Client: The target is a DUF2849 domain-containing protein from Paracoccaceae, possibly just one domain of it, and the binder is a nanobody.

The target sequence is MSDPVYKIVTANALTSGDVVYLTGSDDWSPEIVEAEFIDDAEHAESRLVAAQRQTHLVVGPYLADVTITANGPVPVTRREALRASGPSIAFGAESASRPTAIAAE

The starting binder is EVQLVESGGGLVQPGRSLTLSCAASGFTIRNKNMGWYRQAPGKQRELVAAILGDLTGYADSVKGRFTISRDNAKNSIYLQMNSLRPEDTALYYCARAYGFNSKDADVWGQGTQVTVSS

Structure prediction before any mutation:
Amino acid sequence: MSDPVYKIVTANALTSGDVVYLTGSDDWSPEIVEAEFIDDAEHAESRLVAAQRQTHLVVGPYLADVTITANGPVPVTRREALRASGPSIAFGAESASRPTAIAAE
Amino acid sequence: EVQLVESGGGLVQPGRSLTLSCAASGFTIRNKNMGWYRQAPGKQRELVAAILGDLTGYADSVKGRFTISRDNAKNSIYLQMNSLRPEDTALYYCARAYGFNSKDADVWGQGTQVTVSS
């Protein structure tokens, strides 16, 4: 079975509410394929801490799990898969439900 | 002991090809972020190519000319360099990167020199 699991940092853009992913160059992208896929736990935590300082750009950064397949990154959980493919929180059902990591806060 | 050992560098004429090899020991490359970096005299080291599983990435300056690949059975990565130019002259490093397309890495080889000279 299992593909190896990598960490990514994901959040919501402050102004648009769009789902975004931290890239390897400290930018935020709506495309999960552009995320930095991290295999080292300490590096993943360091990147999360860096993202938490960017309160002028993003809301609620957290670490999520992905696998890498021949067709690209695949989030491990169904919720993260829906975030990667779904509409932005500006319109609806996801904004009506609590965001996963932020809601747990 | 974790090691990366590069080989395959040399002096070549512009337009020619080289293949760099990097053998890893002390860890398995299968699921690791691996990459090739280069440093020309007087310049900062730059990422040339990255590989994670079947995912590959390249610097714009080498895209279409260089190909990174991995052989898990030999615990090795390779860089096929085609259509070499004088500006490709640099010390080339194999590395275990912190993340895909990351500028930094936690394990570095000693490097192999590539010189492209007319």
């Amino acid at each position: 079975m299992s593909d190896p699991v990598y960490k990514i940092v994901t959040a919501n853009a402050l102004t648009s509410g769009d789902v975004v992913y931290l890239t390897g160059s400290d930018d935020w992208s709506p495309e999960i394929v552009e995320a930095e896929f991290i295999d080292d736990a300490e590096h993943a935590e360091s990147r999360l801490v860096a993202a938490q300082r960017q309160t002028h750009l993003v809301v609620g950064p957290y670490l999520a799990d992905v696998t890498i397949t021949a067709n690209g990154p695949v989030p491990v959980t169904r919720r993260e898969a829906l975030r990667a493919s779904g509409p932005s929180i500006a319109f609806g059902a996801e904004s009506a439900s609590r965001p996963t990591a932020i809601a747990a806060e | 002991e974790v090691q990366l050992v590069e080989s395959g560098g040399g002096l070549v004429q512009p337009g020619r090809s080289l293949t760099l090899s990097c053998a890893a020991s002390g860890f398995t490359i299968r699921n690791k972020n691996m990459g090739w970096y280069r440093q020309a005299p007087g310049k900062q080291r730059e990422l040339v190519a990255a590989i994670l599983g079947d995912l590959t990435g390249y610097a714009d300056s080498v895209k279409g000319r260089f190909t990174i690949s991995r052989d898990n059975a030999k615990n090795s990565i390779y860089l096929q360099m085609n259509s070499l130019r004088p500006e490709d002259t640099a010390l080339y490093y194999c590395a275990r990167a912190y993340g895909f397309n990351s500028k930094d890495a936690d394990v570095w080889g000693q490097g192999t020199q590539v010189t492209v000279s007319s």

What does the site look like?

Consultant: It is mostly loop, bordered by strand and helix, and includes the target's aromatic Phe37 between acidic Glu36 and Asp39. The binder meets it with Asn31 and Asn33 in CDR1, Leu52 and Leu55 in CDR2, and Tyr98, Phe100 and Ser102 in CDR3. Numbering runs sequentially along each chain, without an antibody scheme. Every structure and outcome here is a computed prediction, and none is measured. Each variant is made from the best design so far, the incumbent, and compared with it.

Client: I'd welcome your opinion on whether Asn101 to Met pushes the binder's affinity up or down.

Consultant: Up, in the prediction, so this becomes the incumbent. Asn101, in CDR3, has no consistent contact, and methionine only grazes the target's Gly24 and Ser25. So light a touch hardly explains the gain.

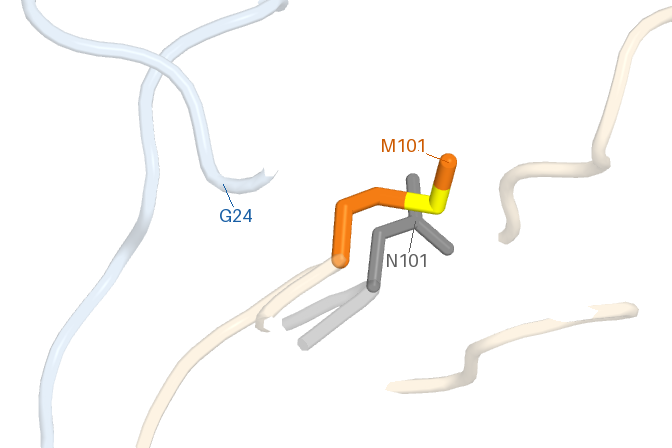
Asn101 to Met near target Gly24, with the old side chain gray, the new one orange and the target's residues blue. Dashes in these pictures mark polar contacts in a single prediction; the text goes by what most predictions agree on, which may be fewer bonds.

Client: Is the Asn33 to Ala variant worth pursuing for binding?

Consultant: No, it is predicted to bind far worse. Asn33 hydrogen bonds to the backbone of target Phe37, and to target Asp39 through both its side chain and its backbone. With alanine, the binder has no reliable placement, probably because a methyl group cannot supply those side-chain bonds.

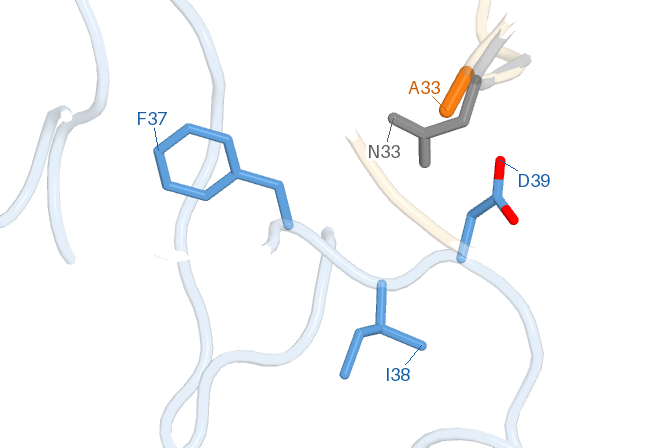
Asn33 to Ala, with target Phe37, Ile38 and Asp39.

Client: Verdict on Ser102 to Gln?

Consultant: Strongly detrimental, as modelled. Ser102 hydrogen bonds to target Glu36, whereas glutamine merely brushes that residue and the target's Gly24 and His43. Glutamine can donate hydrogen bonds too, but it may be too long to line one up here.

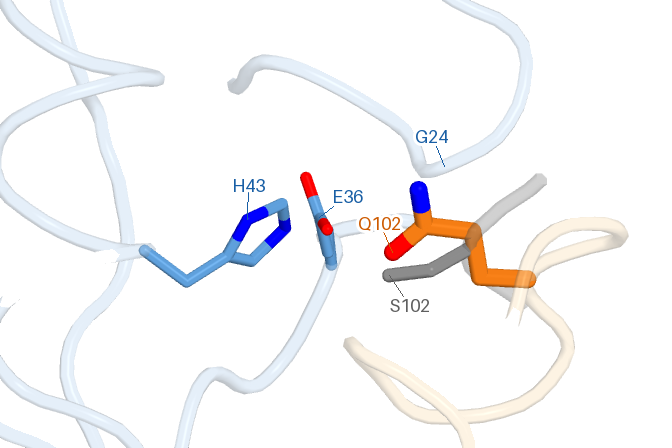
Ser102 to Gln, with target Gly24, Glu36 and His43.

Client: Does Met101 to Ser push affinity up or down?

Consultant: Down, by the prediction, so methionine stays. Serine keeps a faint contact with target Gly24 but no longer reaches Ser25. Both contacts are marginal, so I would hesitate to blame that loss.

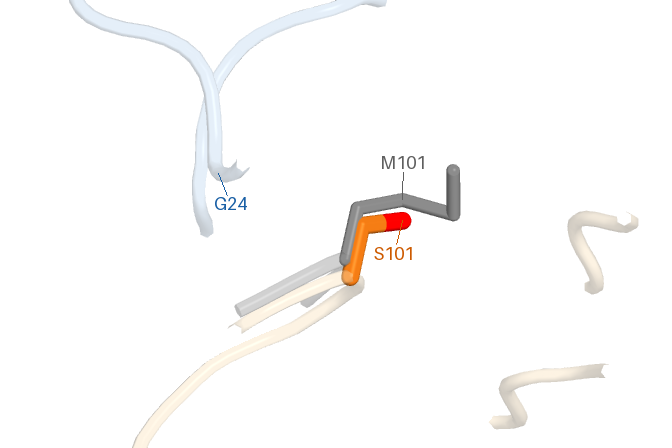
Met101 to Ser beside target Gly24.

Client: Is Ser102 to Lys worth pursuing?

Consultant: No, its expected binding is much worse. The serine's hydrogen bond to target Glu36 is given up, and no trustworthy bound arrangement emerges. A positive charge near glutamate sounds attractive, but lysine, like glutamine, may be too long for this spot.

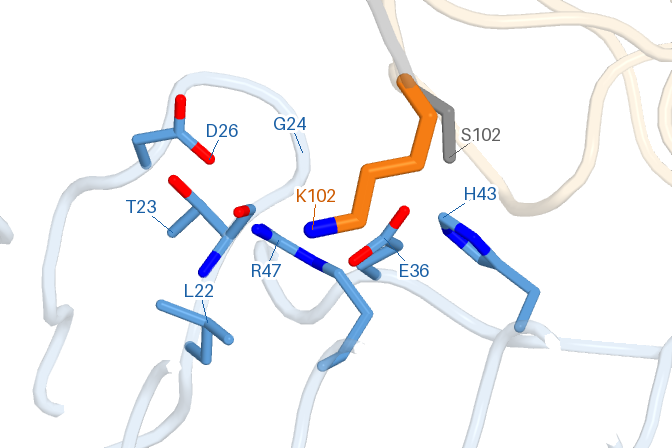
Ser102 to Lys, laid onto the earlier design's pose, with target residues including Gly24, Asp26, Glu36 and His43.

Client: Your verdict on Tyr98 to Leu?

Consultant: Neutral in the prediction, and the incumbent keeps tyrosine. In this comparison the CDR3 tyrosine rests against the target's Asp40 and helical His43, while leucine meets only His43. That suggests an aromatic ring is optional here.

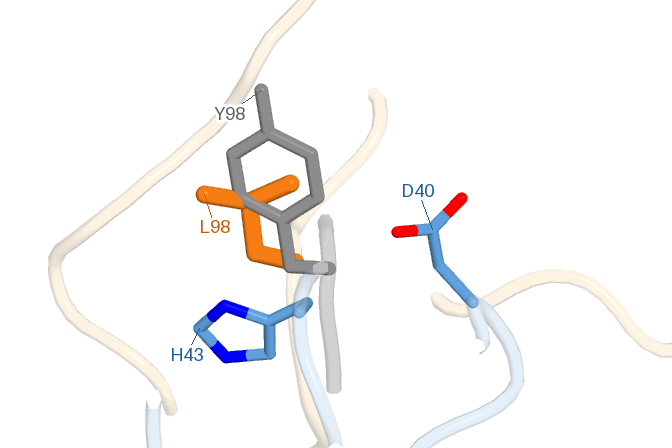
Tyr98 to Leu, with target Asp40 and His43.

Client: Which way does Phe100 to Tyr move affinity?

Consultant: Up, by a large predicted margin, making a new incumbent with Met101 and Tyr100. Both rings lie against target Phe37, and both residues form a backbone-to-backbone hydrogen bond with it. The added hydroxyl may suit a partly polar environment, but the contacts are the same and leave the gain unexplained.

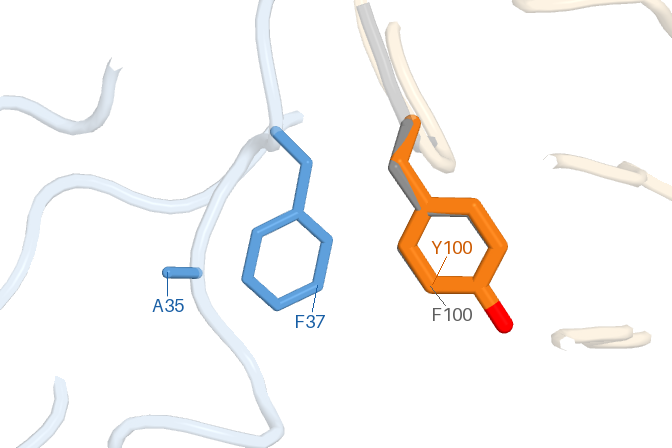
Phe100 to Tyr, with target Ala35 and Phe37.

Client: Is the Leu52 to Met variant worth following up?

Consultant: No, it is computed to bind far worse. Leu52 sits against the target's Tyr6 and Phe37, and methionine keeps both while adding Ile68. Elsewhere, binder Tyr98 gains contacts with target Asp39 and Asp40, and binder Ser102 picks up its Glu36 bond, which comes and goes between models. Binder Lys103 loses its packing against target Ser25. None of that readily explains so large a drop, though methionine's flexibility may carry a cost.

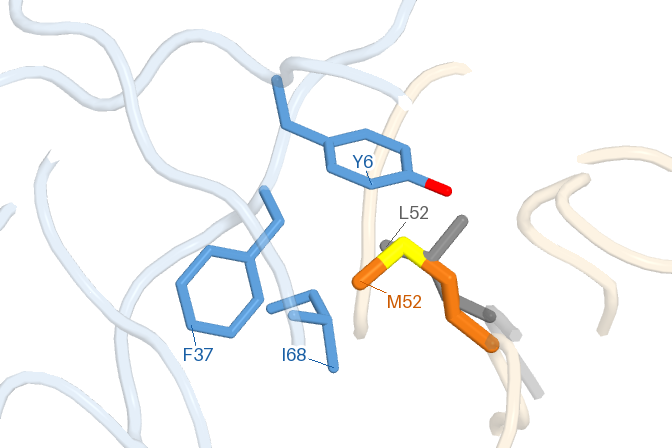
Leu52 to Met, with target Tyr6, Phe37 and Ile68.

Client: Verdict on Tyr100 to Trp?

Consultant: Detrimental, the prediction says. Tryptophan preserves the packing and backbone bond with target Phe37 and also leans on target Glu36. Since tyrosine beats both phenylalanine and tryptophan, I infer that a single ring with a hydroxyl fits this position best.

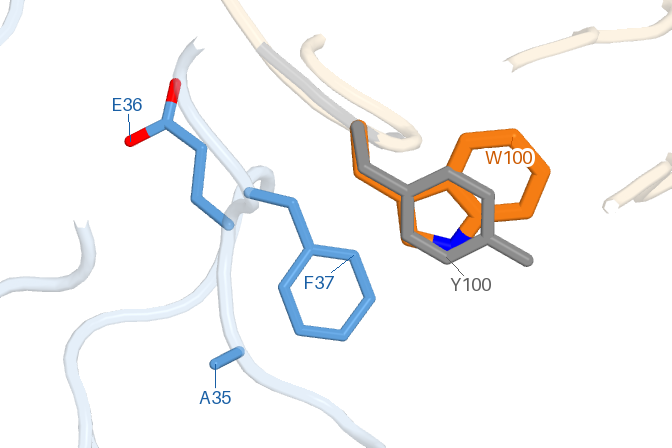
Tyr100 to Trp, with target Ala35, Glu36 and Phe37.

Client: I'd welcome your view on whether Tyr98 to Asp raises or lowers affinity.

Consultant: It lowers the predicted affinity. Aspartate still contacts target His43, but binder Asn31 loses its backbone hydrogen bond to target Tyr6. Given that leucine is tolerated, the trouble may be a negative charge close to the target's Asp39 and Asp40.

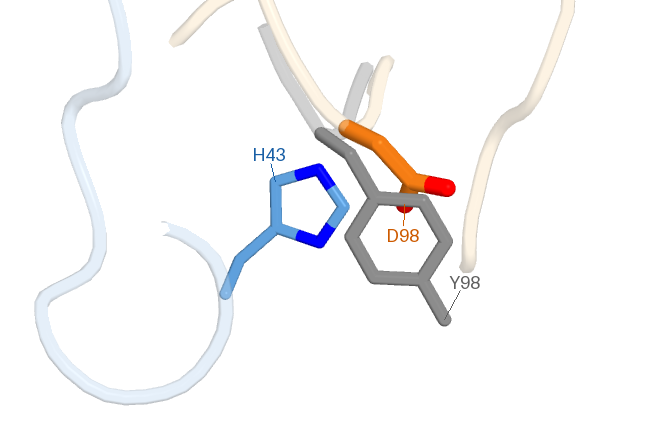
Tyr98 to Asp beside target His43.

Client: Is Gly99 to Arg worth pursuing for binding?

Consultant: No, modelled binding is much worse. This CDR3 glycine skims the target's Glu36, Phe37 and His43. Arginine settles against target Glu34 instead, the binder shifts, and its Lys103 loses both a backbone bond with target Gly24 and packing against Ser25. Having no side chain probably lets the loop lie close to the target.

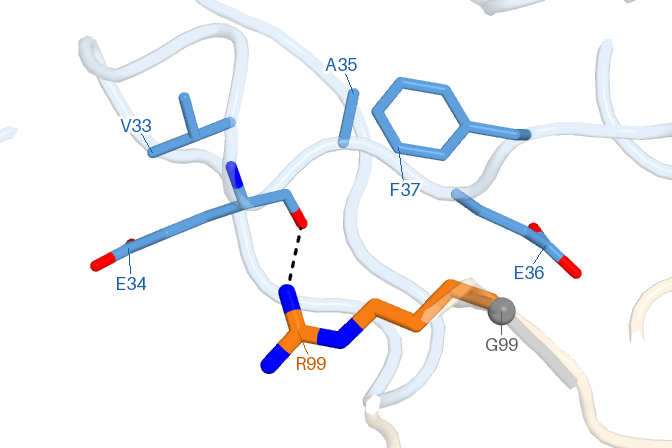
Gly99 to Arg, with the old binder laid onto the new pose, alongside target Val33 through Phe37.

Client: What is the verdict on Lys32 to Trp?

Consultant: Detrimental, as computed. Lys32, in CDR1, only just reaches target Asp39, while tryptophan presses against it. Binder Leu52 and Tyr98 gain contacts too, but Lys103 loses its backbone bond with target Gly24. That loss, or the removal of a positive charge beside an acidic residue, may outweigh the extra packing.

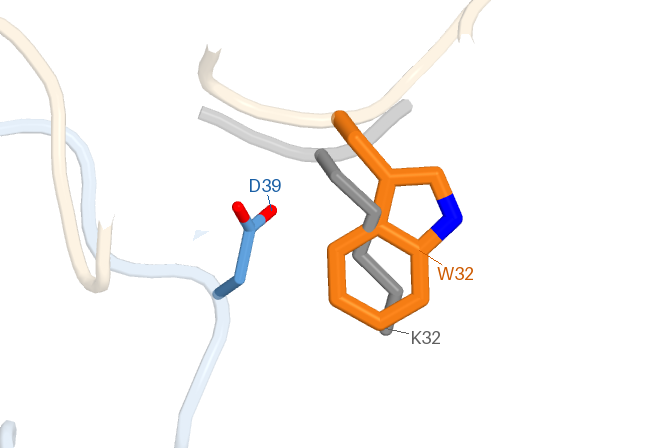
Lys32 to Trp beside target Asp39.

Client: Does Asn33 to Val send affinity up or down?

Consultant: Far down, in the prediction, which finds no convincing way to seat the binder. Valine is close to asparagine in size, but its side chain cannot hydrogen bond to target Phe37 or Asp39. Together with alanine, it points to the amide as the feature that matters.

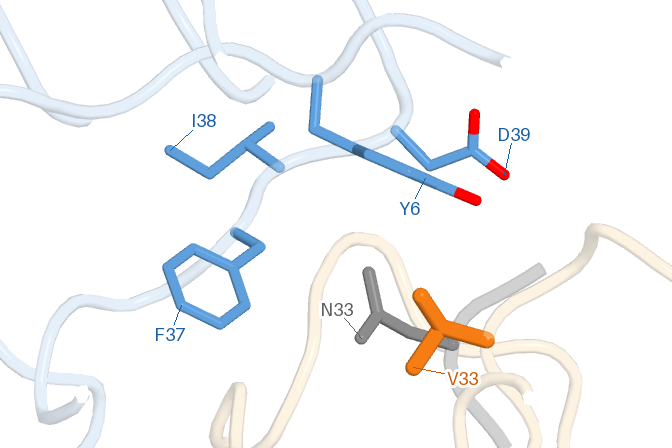
Asn33 to Val, with target Tyr6, Phe37, Ile38 and Asp39.

Client: Is a variant combining Asn33 to Arg and Leu52 to Thr worth pursuing?

Consultant: No, it is expected to bind far worse. It replaces both the amide that bonds to target Phe37 and Asp39 and the leucine that covers target Tyr6 and Phe37, and the resulting complex is too uncertain to interpret. The other Asn33 variants make that position a suspect, but the two mutations cannot be separated here.

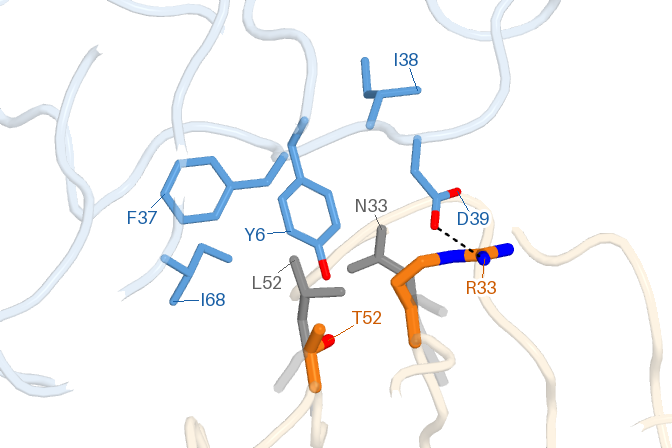
Asn33 to Arg and Leu52 to Thr, with target Tyr6, Phe37, Ile38, Asp39 and Ile68.

Client: Verdict on Met101 to Leu?

Consultant: Heavily detrimental, by the prediction. Leucine grazes target Gly24 and Ser25 just as methionine does, and the bond from binder Ser102 to target Glu36 even shows up again. The contacts offer no reason for the decline.

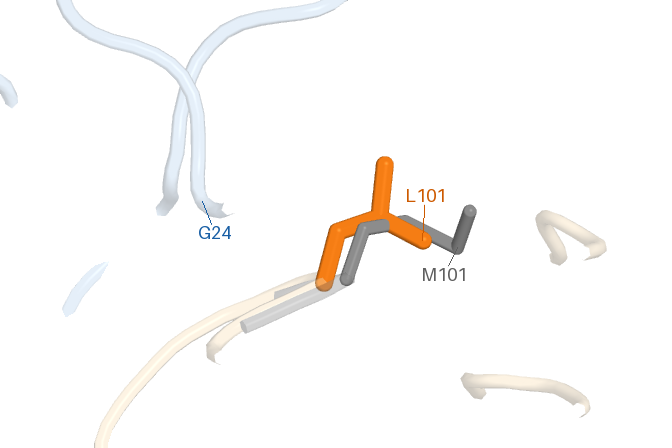
Met101 to Leu beside target Gly24.

Client: Taken together, do Leu52 to Ile and Leu55 to Tyr push affinity up or down?

Consultant: Up, as modelled, and both mutations join the incumbent. Ile52 keeps target Tyr6 but gives up Phe37. Tyr55 retains the leucine's contacts with target Phe37 and Ile68 and extends to Asn71 and Gly72 in the adjoining loop. The larger ring's reach could account for the gain, but neither mutation appears alone, so the credit belongs to the pair.

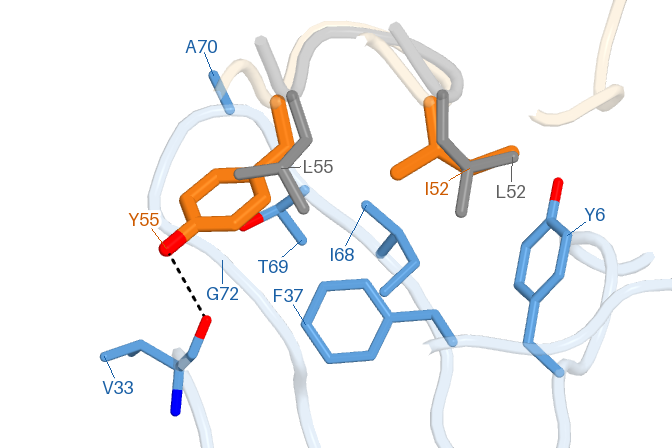
Leu52 to Ile and Leu55 to Tyr, with target residues including Tyr6, Phe37, Ile68 and Gly72.

Client: Is Asp54 to Asn worth pursuing?

Consultant: Not for binding, which is predicted to be about unchanged, so Asp54 stays. Either CDR2 residue rests against target Ala70. Alanine's side chain is uncharged, which may be why swapping an acid for its amide matters little.

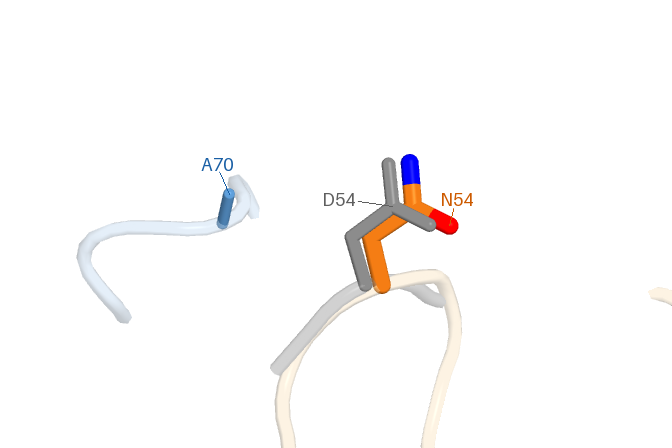
Asp54 to Asn beside target Ala70.

Client: Your verdict on Tyr100 to Phe with Ser102 to Asp?

Consultant: Severely detrimental, in the prediction. Phe100 keeps the packing and backbone bond with target Phe37. Asp102 lies against target Gly24 and puts a negative charge near Glu36, where serine offers a hydrogen bond. Binder Lys103 also loses its backbone bond with target Gly24. Repulsion is plausible, but phenylalanine already ranks well below tyrosine on its own, so the aspartate's share is unknown.

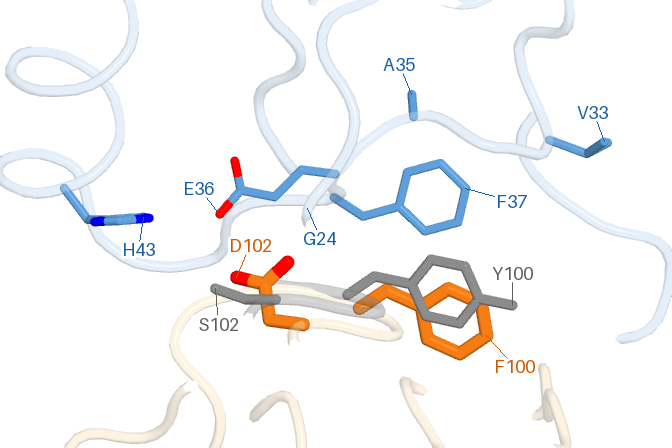
Tyr100 to Phe and Ser102 to Asp, with target residues including Gly24, Glu36 and Phe37.

Client: Which design ranks best overall?

Consultant: The one carrying Leu52 to Ile, Leu55 to Tyr, Phe100 to Tyr and Asn101 to Met. It ranks far above the start and its interface is predicted with confidence, though whether it really binds is unknown.

Its sequence is EVQLVESGGGLVQPGRSLTLSCAASGFTIRNKNMGWYRQAPGKQRELVAAIIGDYTGYADSVKGRFTISRDNAKNSIYLQMNSLRPEDTALYYCARAYGYMSKDADVWGQGTQVTVSS

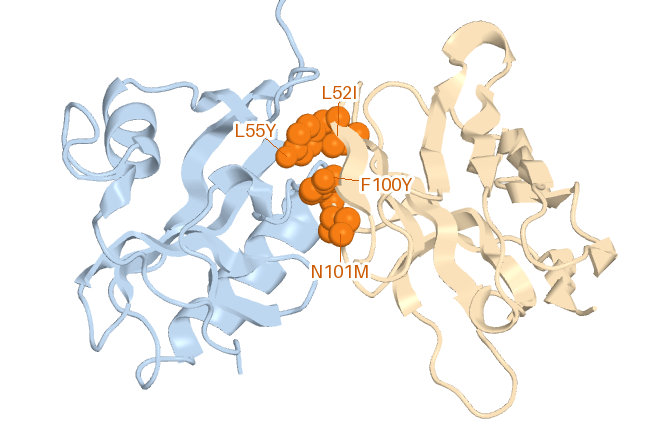
The whole final complex, with the target pale blue, the binder pale orange and the side chains that differ from the start as orange spheres.

Client: So what does this target want from a binder?

Consultant: The predictions favor a binder that grips the target's Glu36 to Asp39 loop with hydrogen bonds and packs around Phe37. On the binder, that means the amide of Asn33, tyrosine at 100, a small hydroxyl at 102 and glycine at 99. In CDR2 they favor branched, hydrophobic Ile52 against target Tyr6, paired with Tyr55 spanning target Phe37, Ile68, Asn71 and Gly72. Methionine is preferred at 101, for reasons the contacts don't reveal.

Around that core, binder Asn31 meets target Pro4 and Tyr6, and binder Lys103 holds target Gly24 and Ser25 and forms a salt bridge with Asp26. There is some freedom at binder position 98, which accepts tyrosine or leucine, and at 54, which accepts aspartate or asparagine.

The predictions argue against replacing Asn33, against long side chains at 99 or 102, and against negative charge at 98 and possibly 102. They also disfavor leucine or serine at 101, as well as methionine at 52 and tryptophan at 32 or 100, although those last three all touch more of the target.